The target is a DUF1376 domain-containing protein from a Betaproteobacteria bacterium.

Target sequence: MSDAGYNFRSFTIPPHMLVALRRYVNERQRPGSFLQAVICNDLLLACGLADDDNLRNLPAFTGWLYNEAPSACWKSRENMEAWILEGDEQRAALAELHDQAAEARRQLERARCRT

The binder is a helical minibinder of 65 residues, starting from this sequence: MEELRRRYREALTRYKAAARTGSPDAFGILSDLATIEARLNGLPPSGNDMTDEEMAEFQARIAAQ

The site on the target combines helices and loops. H16, M17 and A20 form one part, the stretch from P31 to L35 another, and the stretch from C47 to N54, which includes the acidic D51 and D52, a third. All structures here are models, and every effect on binding is predicted from them rather than measured.

Each step alters the incumbent, the best design so far, and is judged against it. Changes always refer to binder residues. The first incumbent is the starting design, which has no well-defined placement on the target.

The first step pairs F27P with D32N, both in the binder's second helix, and predicted affinity increases. The binder now settles on the site. Its N32 lies against target D51 and hydrogen-bonds to target D52, including its backbone, while its P27 grazes target G48 and L49. An amide can donate hydrogen bonds where a carboxylate would be repelled by these aspartates, which is a plausible reason for the gain, although the two changes are not separated. Both are kept.

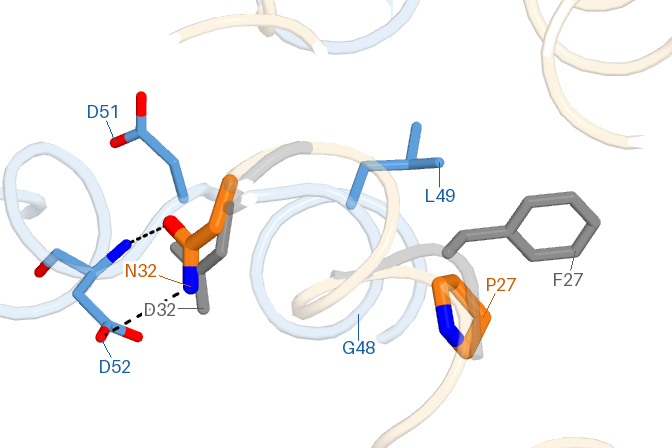
F27P and D32N beside target G48, L49, D51 and D52, with old side chains in gray, new ones in orange and target residues in blue. Dashes in these pictures mark polar contacts in a single prediction; only those that persist from model to model count as bonds in the text.

P45A and D49N, in the loop after the second helix, are together computed to be favorable. Binder D49 had no persistent contact, whereas N49 hydrogen-bonds to the backbone of target H16 and rests against M17. Binder S46 also gains a hydrogen bond to target D51. The alanine covers less of target H16 than the proline did, so the visible gains lie elsewhere in the loop. This variant becomes the incumbent.

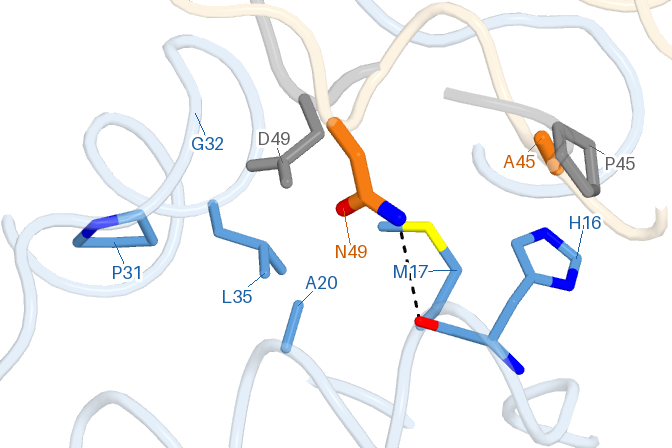
P45A and D49N near target H16, M17, G32 and L35.

With N49D alone, predicted affinity decreases. The aspartate loses the backbone hydrogen bond and only brushes target H16, M17 and A20, and new packing by binder S46 and N48 does not compensate. In this arrangement of the loop, position 49 appears to benefit from a hydrogen-bond donor. The asparagine stays.

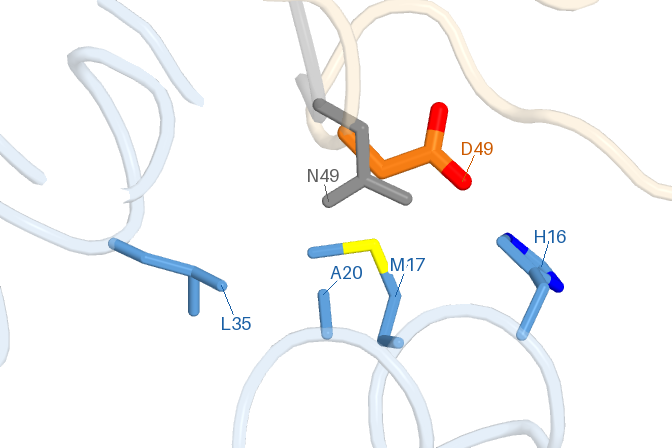
N49D beside target H16, M17, A20 and L35.

The loop changes A45P and S46V are computed to be unfavorable as a pair. Proline again sits against target H16, and binder N48 meets M17, but valine has no hydroxyl to maintain the serine's bond to target D51. A salt bridge from binder R39 to target D53 also disappears. These polar losses may outweigh the added packing, and the variant is dropped.

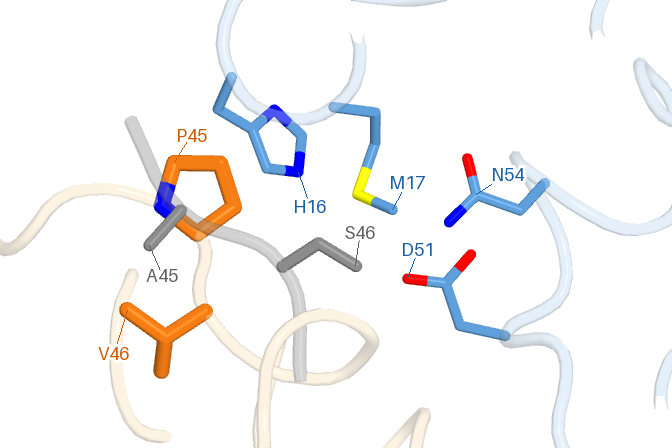
A45P and S46V near target H16, M17, D51 and N54.

P24L, in the loop leading into the second helix, decreases predicted affinity sharply. Neither side chain makes lasting contact with the target, so the contacts offer no explanation. Proline may help shape the start of the helix, and it is retained.

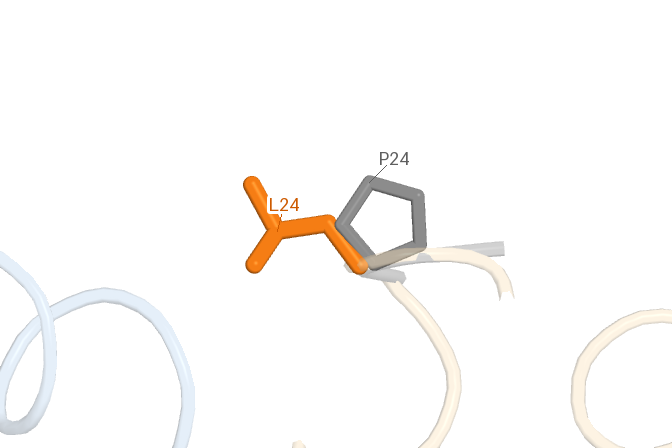
P24L, with no target residue close enough to be drawn.

The next step combines P44Q, A45L and T51V in the long loop with D52A in the third helix, and is computed to be strongly unfavorable. The binder no longer has a reliable placement. In the incumbent, P44 and A45 lightly touch target H16, T51 skims target G32 and S33, and binder D52 hydrogen-bonds to S33. Alanine cannot supply that side-chain bond, and losing a proline may loosen the loop, but no single change can be blamed. None is kept.

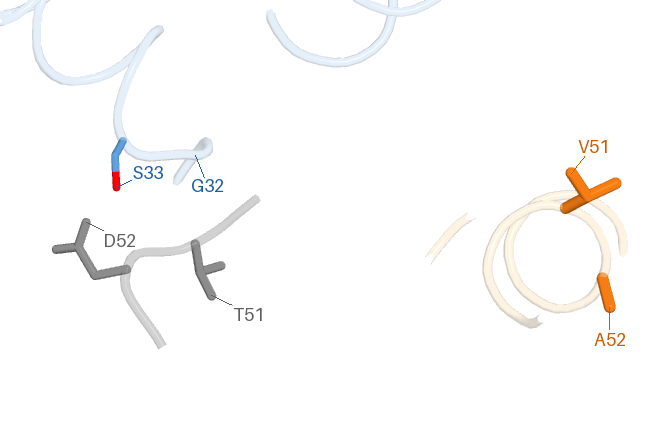
T51V and D52A near target G32 and S33, with the variant laid onto the earlier design's pose.

Predicted affinity also decreases steeply with P27F and N32E, and the docking becomes uncertain. As in the starting design, a bulky ring now faces target G48 and L49, and a carboxylate replaces the amide that bonded to target D52. Crowding, charge repulsion or both could be responsible. The incumbent keeps P27 and N32.

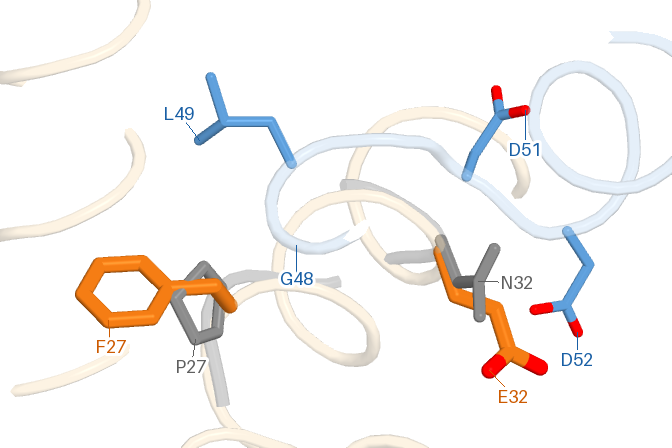
P27F and N32E near target G48, L49, D51 and D52, superimposed on the earlier design's pose.

D25Y, near the start of the second helix, is computed to be unfavorable. The aspartate had no regular partner, while the tyrosine lies on target C47 and G48. Binder P27 packs more closely on target L49, and binder N48 reaches M17. However, binder S31 loses its hydrogen bond to the backbone of target L49 and its contact with D51. The ring seems to trade one set of contacts for another, at a net cost in this background, and the incumbent stands.

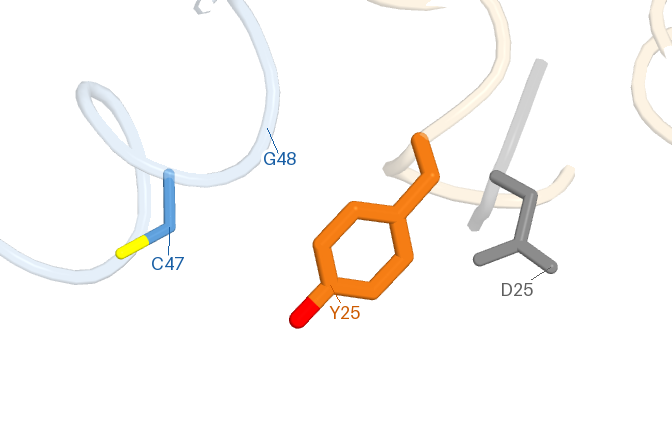
D25Y beside target C47 and G48.

G28E, in the same helix, brings a large decrease in predicted affinity. Binder G28 forms a backbone-to-backbone hydrogen bond with target G48, and with glutamate there the model finds no dependable binding mode. Glycine lets main chains approach closely, so a long side chain probably has no room, and its charge would also lie near target D52. Glycine stays.

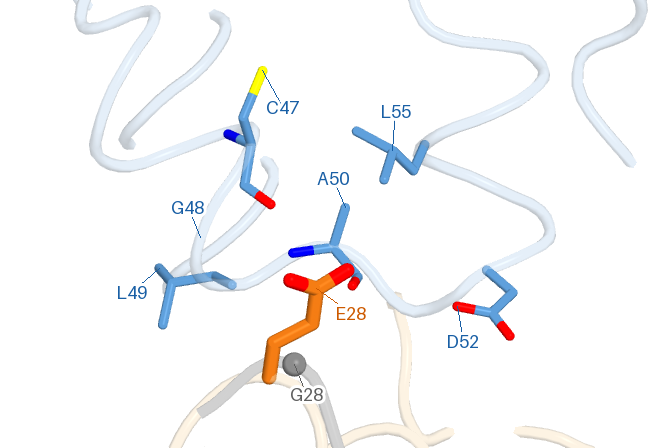
G28E against target C47, G48, L49, A50 and D52, shown on the earlier design's pose.

The loop change N49L is computed to be highly unfavorable and leaves the complex poorly defined. Leucine might be expected to suit target M17, against which the asparagine rests, but it cannot replace the hydrogen bond to the backbone of target H16. This position apparently needs a polar group as well as packing, and the change is discarded.

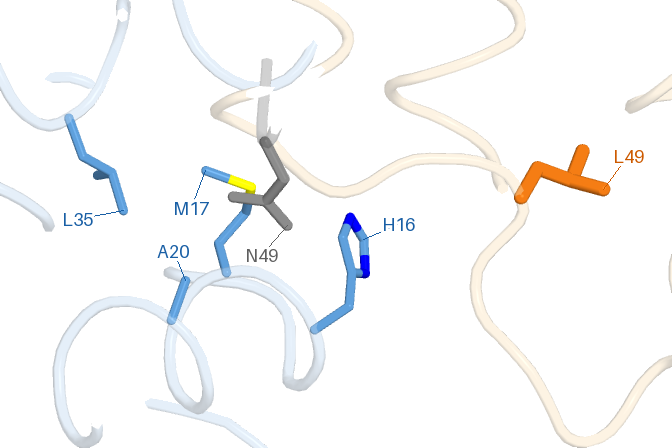
N49L near target H16, M17, A20 and L35, placed on the earlier design's pose.

When S31V, A45Q, N49L and D52Q are made together, predicted affinity decreases greatly, again without a settled placement. Valine removes the hydroxyl that bonded to the backbone of target L49, and the glutamines alter residues touching target H16 and S33. Since N49L alone is already so damaging in the prediction, little can be learned about the other changes. The incumbent is unchanged.

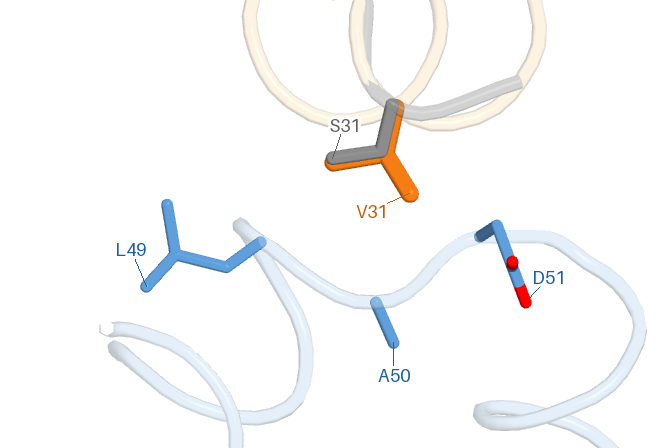
S31V beside target L49, A50 and D51, overlaid on the earlier design's pose.

Combining D25Y with A45P is computed to be favorable. As before, the tyrosine covers target C47 and G48, binder P27 and N48 gain packing on target L49 and M17, and binder S31 gives up contacts. Binder T35 also loses a hydrogen bond to target D51. This time, though, P45 rests on target H16 and binder R14 forms a salt bridge with target D52. Each change has appeared in a rejected variant, so their value evidently depends on context, perhaps because the tyrosine pays off only when the loop is also well seated. Both are carried forward.

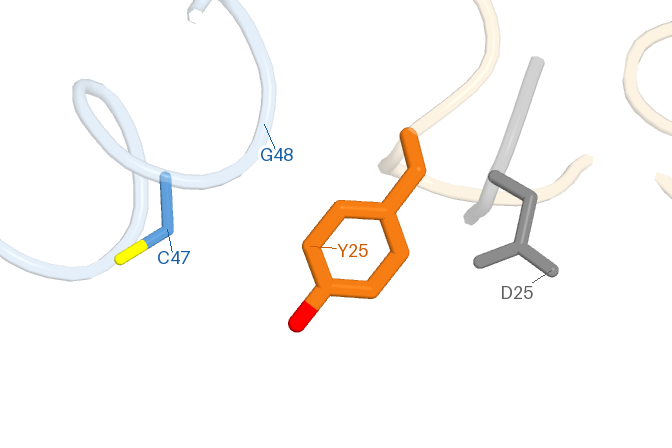
D25Y next to target C47 and G48.

T35N, further along the second helix, increases predicted affinity. The threonine by now only grazes target D51, while asparagine hydrogen-bonds to it. The amide reaches farther than the threonine hydroxyl, which probably lets it engage the aspartate from this position. N35 joins the incumbent.

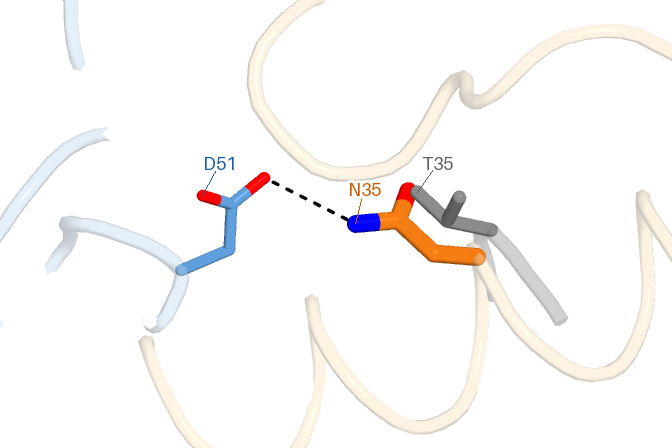
T35N beside target D51.

A set of N32R, P45N, N48Q and T51H is computed to be very unfavorable, and no convincing complex remains. It disturbs the bonds from binder N32 to target D52, the packing of P45 on target H16, and the light touch of T51 on target G32 and S33. It also lengthens binder N48, which nestles among target M17, F34, A50 and D51 and hydrogen-bonds to N54 and the backbone of target L49 and D51. Larger side chains may not fit these spaces, even an arginine whose charge suits the acidic patch, but the causes cannot be separated. The set is rejected.

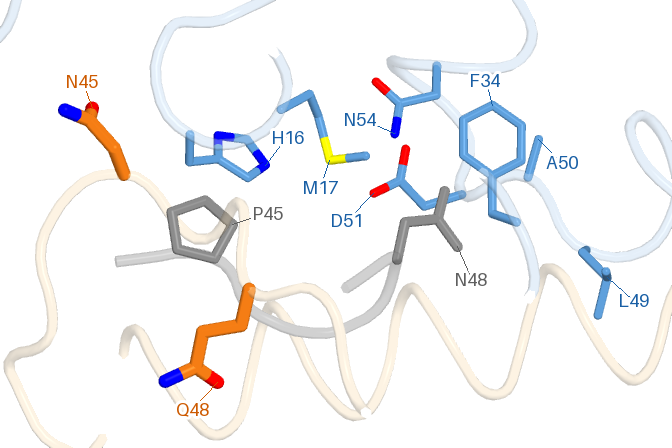
N48Q and P45N near target H16, M17, F34, D51 and N54, mapped onto the earlier design's pose.

With R14E, S31A, N48S and N49D together, predicted affinity increases. Position 14, in the first helix, has no stable contact either before or after, and A31 sits against target D51 more closely than the serine did. The main differences are in the loop. Binder S48 hydrogen-bonds to target H16 and D51, touches M17, and bonds to N54 through its own backbone. Binder D49 gives up the bond to target H16, but packs on M17, G32 and L35 and hydrogen-bonds to the backbone of G32, F34 and L35. The backbone of binder M50 gains a bond to target S33.

Backbone NH groups are good partners for a carboxylate. Because N49D alone was computed to be unfavorable earlier, the smaller serine next door may be what lets the aspartate reach them, though no variant isolates this. All four changes are adopted.

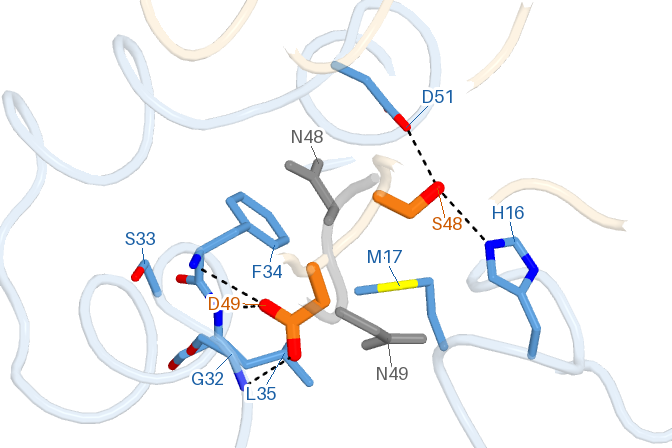
N48S and N49D among target H16, M17, G32, S33, F34, L35 and D51.

A31T in the second helix and P45M in the loop produce a large decrease in predicted affinity. Threonine still contacts target D51, but methionine barely reaches H16, and binder S48 loses its packing on target M17. A flexible chain in place of proline may unsettle the loop, and the branched threonine may fit the helix less well. Neither is kept.

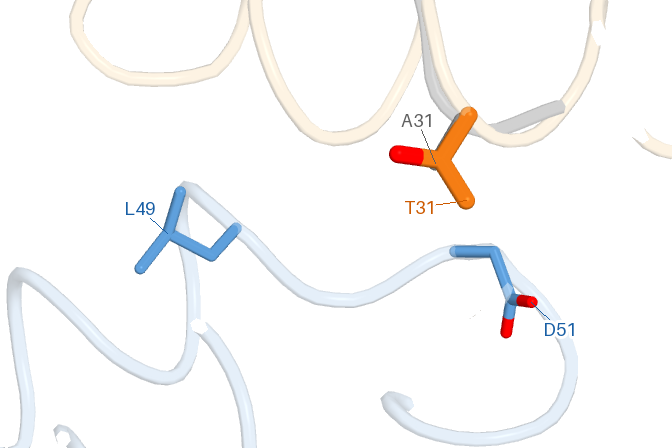
A31T beside target L49 and D51.

The adjacent loop changes S48V and D49E are computed to be strongly unfavorable. Valine holds none of the serine's contacts. Glutamate still touches target M17 and bonds to the backbone of G32, but no longer to F34 or L35. Binder P45 leaves target H16, and binder M50 loses its bonds to target S33. The charge is unchanged, which suggests that side-chain length, the missing hydroxyl or both matter here. The incumbent remains.

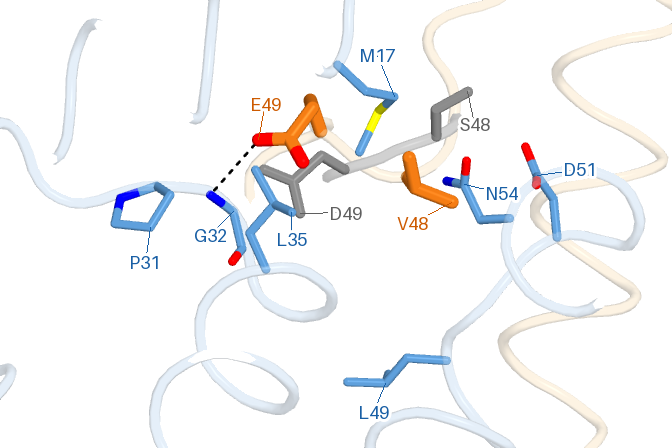
S48V and D49E near target M17, G32, L35, D51 and N54.

The best design is the one formed by R14E, S31A, N48S and N49D. It has a well-defined modelled interface and far higher predicted affinity than the start, from which it differs by R14E, D25Y, F27P, S31A, D32N, T35N and N48S.

Final sequence: MEELRRRYREALTEYKAAARTGSPYAPGILANLANIEARLNGLPPSGSDMTDEEMAEFQARIAAQ

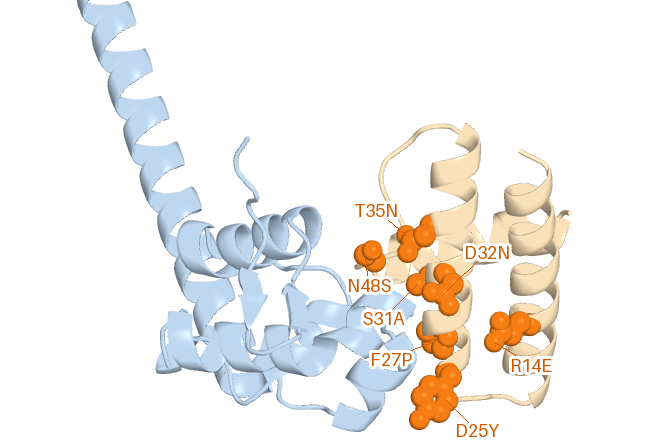
The final complex, with the target in pale blue, the binder in pale orange and side chains that differ from the start as orange spheres.

For this target, the predictions favor a binder that holds on with a helix and the loop after it. In the helix, they favor glycine at 28 for a close approach to target G48, a small residue at 31, and neutral amides at 32 and 35 to hydrogen-bond with target D52 and D51. Binder P27 and M55 cover target L49, and Y25 covers C47 and G48, although the tyrosine helps only in combination with P45.

In the loop, they favor that proline against target H16 and short polar side chains at 48 and 49. The best pairing is a serine bridging target H16 and D51 beside an aspartate that engages the backbone of target G32, F34 and L35. The backbone of binder M50 and binder D52 complete the contact at target S33. The predictions argue against acidic residues at 28 and 32, against greasy or longer side chains at 48 and 49, and against replacing P24, even though it makes no steady contact with the target.